# Editing a nanobody against the molecular chaperone DnaJ

Target, DnaJ from Betaproteobacteria (possibly a single domain): MRKIVALTITLFLFAALHANSDELNSGKGVGFKTVDDALAFLKTKASVTFTVTKPDGWIIANDSAPFTIWSFTPEGHYAYPAVVKRELKQNEKGEVSIEMTALCQAQKEPCDRLIKEFQDMNNKARKNVQDNLNK

Starting binder, a nanobody of 118 residues: QVQLVESGGGLVQAGGSLRLSCVVSGSISFVSIMGWYRQAPGKQRELVAAIFPNGSTFYVDSVKGRFTISKDNAKKTVYLQMNSLKPEDTADYFCNLILDPPGSRNVWGQGTQVTVSS

A model of the two together, with the target as the first chain:
């Protein structure tokens, strides 16, 4: 039940990670069959700006229409190739949330680890100051 | 690693204005999405405005029309112009990267306090 309510995000993540290409073709995932296809498409989109992180070499595609960040794992990363799509949403109170989906073409365990790292990072960005007193 | 220094806060009467600055330094180039956040006592830090590398801007509804985010890439500085300030804008204000990938080594700065009296 709880997984089903959170599943618009988590189910997309699991389905994409387990390489069910039919789910990707249903329009629920990142919208591409392969990471290379996603990257190639974004390179044609005028609203997208690319950066490469240092020293790790991630390719980051920042899209302003809609406000979305695409994070591509670099060659040599434990979950290569993969892309994580994070769309910025605003609720009725004006609070910002992250809608996350992924396409990971690595093995199951590395892909699950990648998704957990993003989930942990997103949660830390929202953590209040009180939790940081426990260093 | 990215380092962030916020400044420009202070005490201001309702209806007043302040301009916040955020100087960004470190080994990562100044090409990420930058955001201003605020945190009132006992509350979670919340995003209030963002600026994309191409200059596109995003605002939460409570500040639209009153706040303006901007940047100067040459100075590696992000600004928040705050006009028509209200007591509910009272908070510590922080800048940071938005939606950075895992392994980013940025940390929050000390922030800058904005206090709006009625």
């Amino acid at each position: 039940m709880r997984k089903i309510v959170a599943l618009t995000i988590t189910l997309f993540l699991f389905a994409a990670l387990h390489a069910n290409s039919d789910e990707l073709n249903s329009g629920k995932g990142v919208g591409f069959k392969t990471v290379d296809d996603a990257l190639a498409f974004l390179k044609t989109k005028a609203s997208v700006t690319f950066t490469v992180t240092k020293p790790d070499g991630w390719i980051i595609a920042n899209d302003s229409a809609p406000f979305t960040i695409w994070s591509f794992t670099p060659e040599g990363h434990y979950a290569y190739p993969a892309v994580v799509k994070r769309e910025l949403k605003q609720n009725e109170k004006g609070e910002v949330s992250i809608e996350m989906t992924a396409l990971c073409q690595a093995q199951k365990e590395p892909c699950d680890r990648l998704i957990k790292e993003f989930q942990d990072m997103n949660n830390k960005a929202r953590k209040n100051v009180q939790d940081n007193l426990n260093k | 690693q990215v380092q962030l220094v916020e400044s420009g806060g202070g005490l201001v009467q309702a209806g007043g204005s302040l301009r916040l600055s955020c100087v960004v330094s470190g080994s990562i180039s100044f090409v990420s999405i930058m955001g201003w956040y605020r945190q009132a006592p006992g509350k979670q830090r919340e995003l209030v405005a963002a600026i994309f590398p191409n200059g596109s801007t995003f605002y939460v509804d409570s500040v639209k029309g009153r706040f303006t985010i901007s940047k100067d890439n040459a100075k590696k500085t992000v600004y928040l112009q705050m006009n028509s300030l209200k007591p509910e804008d009272t908070a510590d204000y922080f800048c940071n990267l938005i939606l950075d990938p895992p392994g980013s080594r940025n940390v929050w700065g000390q922030g800058t306090q904005v206090t709006v009296s009625s």

All structures and outcomes here were computed, and none was measured in an experiment. Residues are numbered sequentially along each chain, without an antibody numbering scheme.

The site consisted of target strands bordered by loops and a helical segment. The binder's first two recognition loops, CDR1 and CDR2, lay against target T51, N62, F67 and I69, and its backbone hydrogen-bonded to target Q90. Its third loop, CDR3, reached target W58, R86 and L88 on the strands and F118 and M121 on the helix. Each trial began from the running best, and its edits were carried forward only if they improved on it.

## Trial 1: L99P

Binder L99, in CDR3, lay against target I69, R86, L88 and I98. Replacing it with proline was predicted to be highly advantageous, and the variant became the running best. P99 kept a backbone hydrogen bond to target R86 but now met target M121 and A125. Neighboring binder D100 gained a salt bridge with target R86 and a hydrogen bond to target S71. Proline restricts the backbone and may have positioned the aspartate for these polar partners.

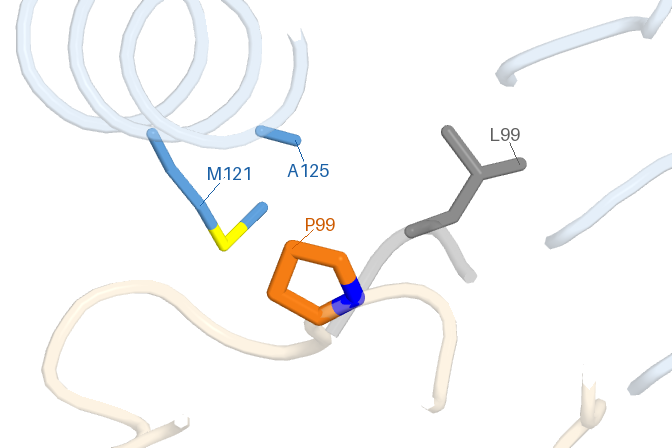
L99P near target M121 and A125, with the old binder laid onto the new pose (old side chain gray, new one orange, target residues blue). Each close-up shows one of several predicted models, with close polar atoms joined by dashes; the text counts only contacts that most of the models share.

## Trial 2: I33P, F52L and P99L

Binder I33 in CDR1 touched target N62 and I69, F52 in CDR2 spanned target N62, D63, S64, F67 and L88, and P99 met the target helix. With the three edits the modelled interface improved, and all were carried forward.

The pose shifted. P33 and L52 had narrower footprints, the restored L99 regained its original partners, and binder A50 and I98 reached target F67. Smaller side chains may have let the binder settle around that ring, although no single edit could be credited.

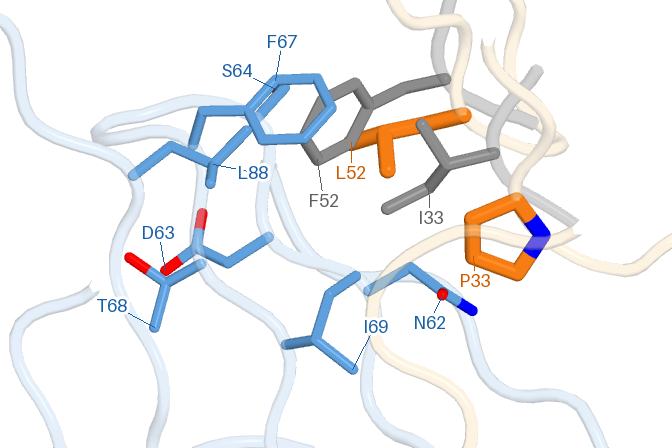
F52L and I33P with target N62, D63, S64, F67, I69 and L88.

## Trial 3: P101M and P102N

In the binder's CDR3, P101 rested on target T53, W58 and I60, and P102 on target W58, E117, F118 and M121. Replacing both was predicted to be severely damaging. In a shifted pose, M101 still reached target W58 and I60, but N102 found no lasting partner. The prolines probably supplied both loop rigidity and compact nonpolar surfaces suited to the target's aromatic rings.

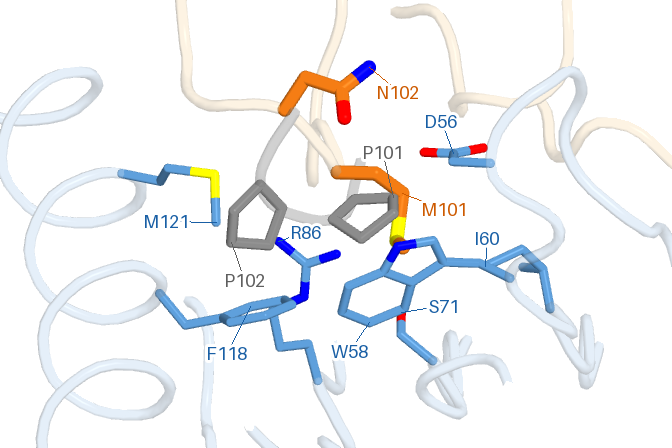
P101M and P102N with target W58, I60, S71, F118 and M121.

## Trial 4: A50W

The methyl group of binder A50, in CDR2, touched target F67. With tryptophan there, the modelled interface deteriorated sharply. W50 met target V96 instead, the pose moved, and binder F58 lost target L88 and V96. The indole was probably too large for the space beside the target ring.

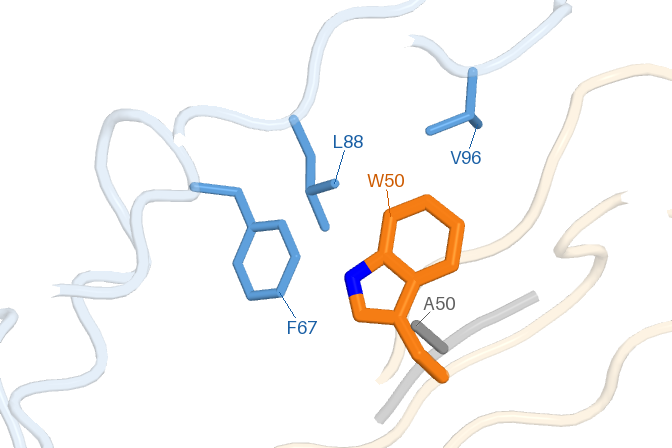
A50W with target F67, L88 and V96.

## Trial 5: F58L

Binder F58, in CDR2, covered a hydrophobic patch formed by target F67, L88 and V96. Leucine was predicted to be damaging. Of that patch, L58 retained only F67, and binder D61 lost a hydrogen bond to target Q90. Leucine preserved the nonpolar character but apparently lacked the breadth of the ring.

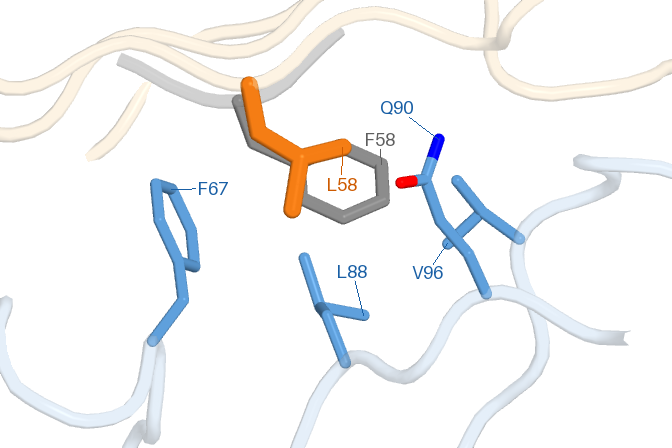
F58L with target F67, L88, Q90 and V96.

## Trial 6: L99I

Binder L99 sat among target I69, R86, L88 and I98, with a backbone hydrogen bond to that arginine. Exchanging it for its isomer made the modelled interface deteriorate greatly. The pose shifted, and I99 lost target L88, target I98 and the hydrogen bond. Isoleucine branches closer to the backbone, a shape that probably fitted this recess poorly.

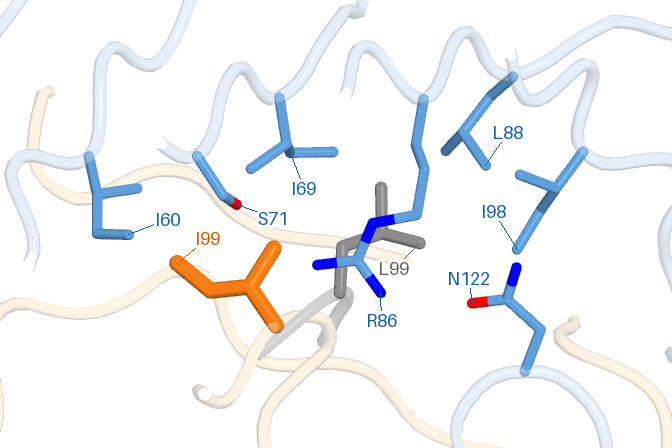
L99I with target I69, R86, L88 and I98.

## Trial 7: Y59W

Binder Y59, in CDR2, engaged target Q90 through a backbone hydrogen bond. Tryptophan was predicted to be strongly damaging. W59 kept the same bond, so the contacts did not explain the result.

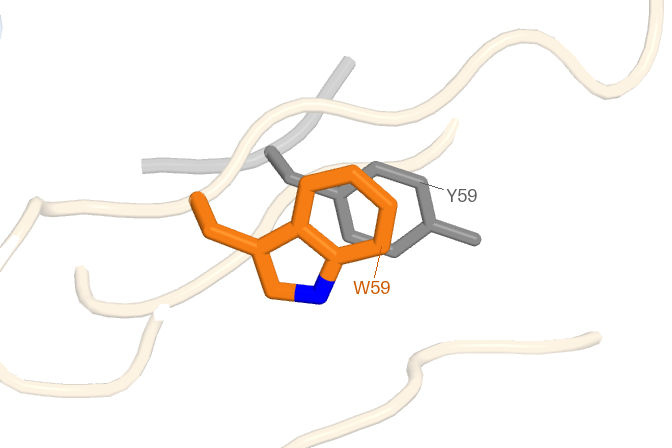
Y59W, with no target residue near enough to be drawn.

## Trial 8: I28S and I98L

Binder I28, in CDR1, had no consistent contact with the target, while binder I98, in CDR3, leaned on target F67. The pair of edits was predicted to be advantageous and entered the running best. S28 only grazed target K54, and L98 stayed on target F67, so the contacts changed little. Removing an unused hydrophobic side chain or refining the fit against the ring might have helped, but neither edit was tested alone.

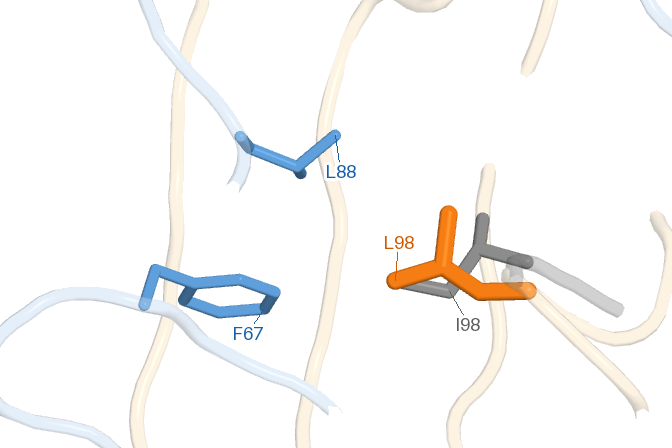
Binder I98L with target F67 and L88.

## Trial 9: L99I and P102S

Binder L99 occupied the recess by target I69, R86, L88 and I98, and P102 bridged target W58 and the helix. The modelled interface deteriorated markedly, and the binder adopted a different pose. I99 lost target R86, while S102 retained only target W58. Isoleucine had already fared badly alone, so the cost of serine could not be separated, although losing the helix plausibly contributed.

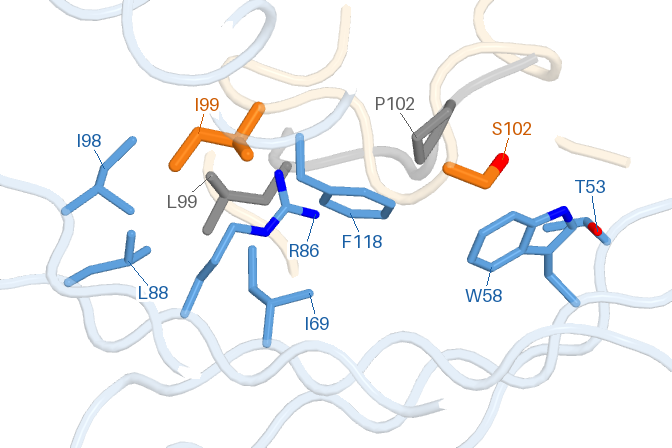
L99I and P102S with target W58, I69, R86, L88, I98 and F118.

## Trial 10: P101F

Binder P101 nestled against target T53, W58 and I60. A phenylalanine in its place was predicted to be very damaging. F101 kept target T53 and W58 but lost I60. A larger nonpolar surface was therefore no substitute for proline, whose compact shape or backbone constraint probably mattered more.

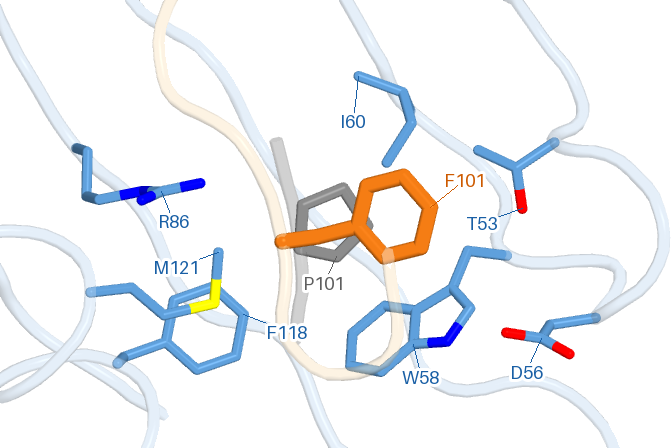
P101F with target T53, W58, I60 and F118.

## Trial 11: L52F, L98W and L99W

Three binder leucines became aromatic: L52, which touched target N62, S64 and F67; L98, also on target F67; and L99, in its recess. The modelled interface deteriorated severely. F52 spread to target D63 and I69, and W98 left target F67 for I98, N122 and A125. W99 lost target I98, and binder D100 lost its backbone hydrogen bond to target R86. The added bulk may have displaced CDR3, though the individual effects were unresolved.

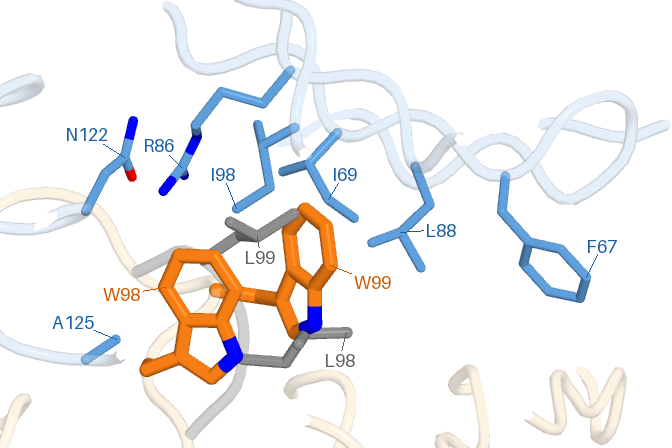
L99W and L98W with target F67, I69, R86, L88, I98, N122 and A125.

## Trial 12: T57A and F58D

In CDR2, binder T57 only brushed target F67, whereas F58 covered target F67, L88 and V96. Together the edits were predicted to be highly damaging. The binder took a different pose, with hydrogen bonds from the A57 backbone to target Q90 and from D58 to the backbone of target V96. These apparently could not make up for exchanging a ring for a charge at a hydrophobic patch.

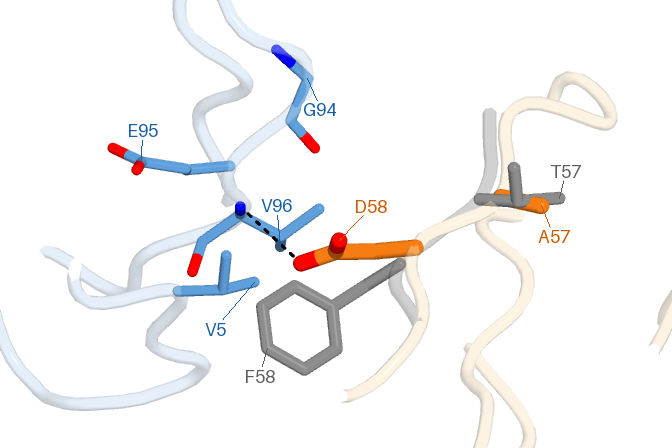
F58D and T57A with target G94, E95 and V96, the old binder laid onto the new pose.

## Trial 13: P33L, L52A and P53S

Binder P33 contacted target I69, L52 contacted target N62, S64 and F67, and P53 contacted target T51 and N62. After all three were replaced, the modelled interface deteriorated greatly. L33 moved to target F67, A52 lost target S64, and S53 merely skimmed target T51. Binder N54 and S56 gained hydrogen bonds to target N62, but binder A50 and L98 both lost target F67. The lost packing probably outweighed the new polar contacts.

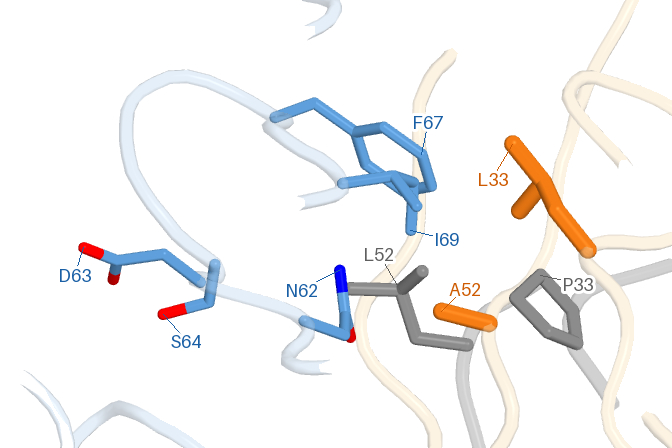
L52A and P33L with target N62, D63, S64, F67 and I69.

## Trial 14: A50I

Binder A50, adjacent to target F67, was enlarged to isoleucine. The edit was predicted to be strongly damaging. I50 touched both target F67 and L88, but the pose shifted, binder F58 lost target L88, and binder D61 lost its backbone hydrogen bond to target Q90. As with tryptophan, extra volume here seemed to displace other parts of the interface.

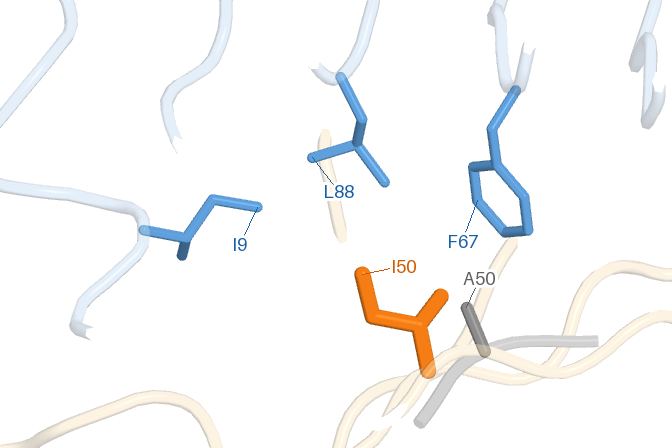
A50I with target I9, F67 and L88.

## Trial 15: A50S, P53A and T57G

Binder A50 and, more faintly, T57 touched target F67, while P53 lay on target T51 and N62. The modelled interface deteriorated with this combination. S50 and G57 preserved their predecessors' contacts, but A53 scarcely reached either partner. Loss of the proline's packing was a plausible cause, although serine's polarity or glycine's flexibility could also have mattered.

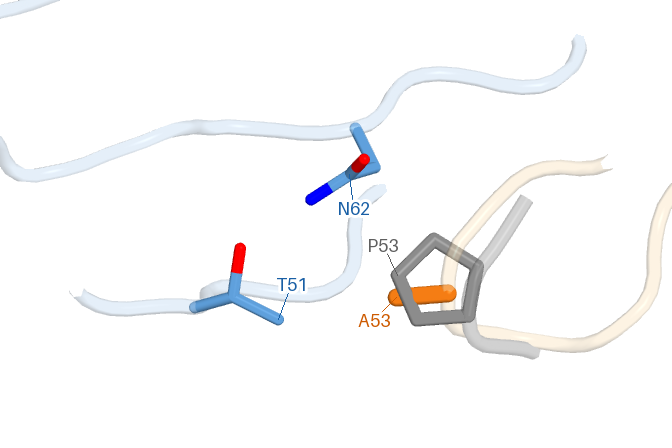
P53A with target T51 and N62.

## Trial 16: L52V and L98W

Binder L52 and L98 both met target F67, with L52 also reaching target N62 and S64. Shortening one and enlarging the other was predicted to be severely damaging. In the shifted pose, V52 retained only target F67, W98 moved to target L88, and binder P33, A50 and P53 each lost a contact. The pair probably upset the close fit around the target's phenylalanine.

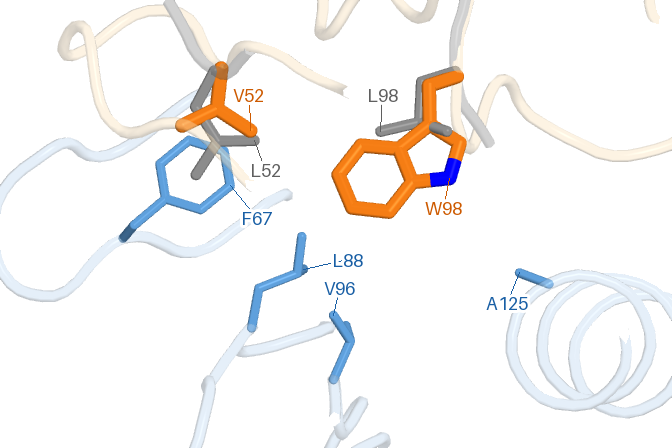
L52V and L98W with target F67, L88, V96 and A125, the old binder laid onto the new pose.

## Trial 17: S28A and F58H

Binder S28 lay at the fringe by target K54, and F58 on target F67, L88 and V96. The modelled interface deteriorated sharply. The variant could not be placed reliably on the target, so no new contacts could be assigned. Histidine's smaller, more polar ring may have suited the patch poorly, in line with the other replacements of F58, but an effect of S28A could not be excluded.

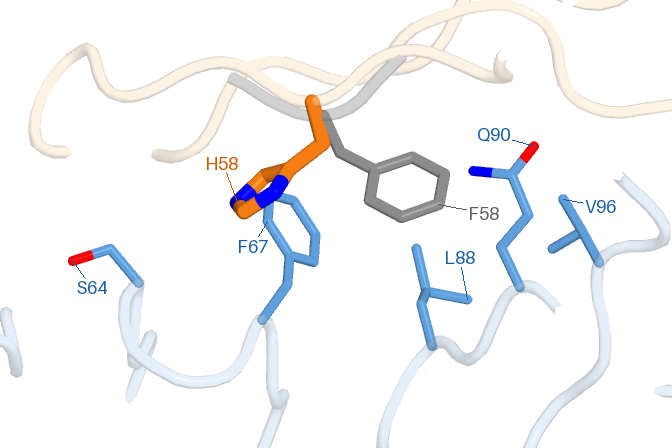
F58H with target F67, L88, Q90 and V96, the variant laid onto the earlier design's pose.

## The final design: I28S, I33P, F52L and I98L

The best design overall came from trial 8: QVQLVESGGGLVQAGGSLRLSCVVSGSSSFVSPMGWYRQAPGKQRELVAAILPNGSTFYVDSVKGRFTISKDNAKKTVYLQMNSLKPEDTADYFCNLLLDPPGSRNVWGQGTQVTVSS

Its modelled interface was greatly improved over the start and was predicted with confidence. It carried I33P and F52L from trial 2 and I28S and I98L from trial 8. The earlier L99P edit had been reversed along the way.

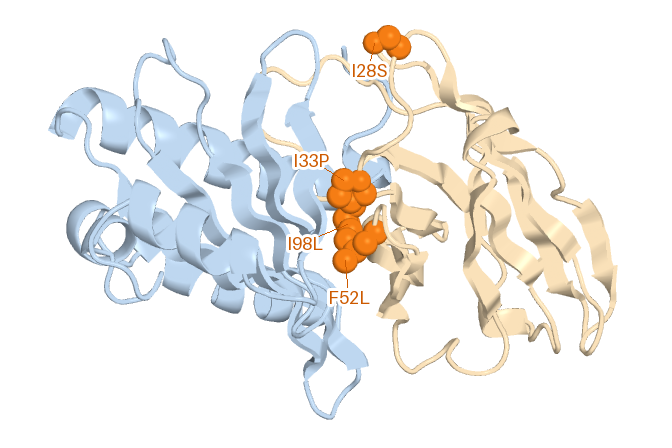
The whole final complex, with the target pale blue, the binder pale orange and side chains that differ from the start as orange spheres.

## What the target wants from a binder

The predictions favored closely fitted nonpolar side chains around target F67: a small alanine at binder position 50, leucines at 52 and 98, and a phenylalanine at 58 broad enough to reach target L88 and V96 as well. Binder prolines at 33 and 53 covered the neighboring strands, though the evidence for them, as for the two leucines, came from combined edits.

At binder position 99, the final pose favored leucine over isoleucine for the recess by target I69, L88 and I98. Proline had done better in the starting design, so the preference there may depend on the surrounding residues. Binder P101 and P102 were favored against target W58 and the helix. Backbone hydrogen bonds completed the interface, from binder Y59 and D61 to target Q90 and from binder L99 and D100 to target R86.

The predictions argued against bulk at binder position 50, smaller or polar residues at 58, tryptophan at 59, and replacement of the CDR3 prolines. Combinations containing tryptophan at 98 or 99 also fared badly. A new contact was often a poor trade when it disturbed packing already in place.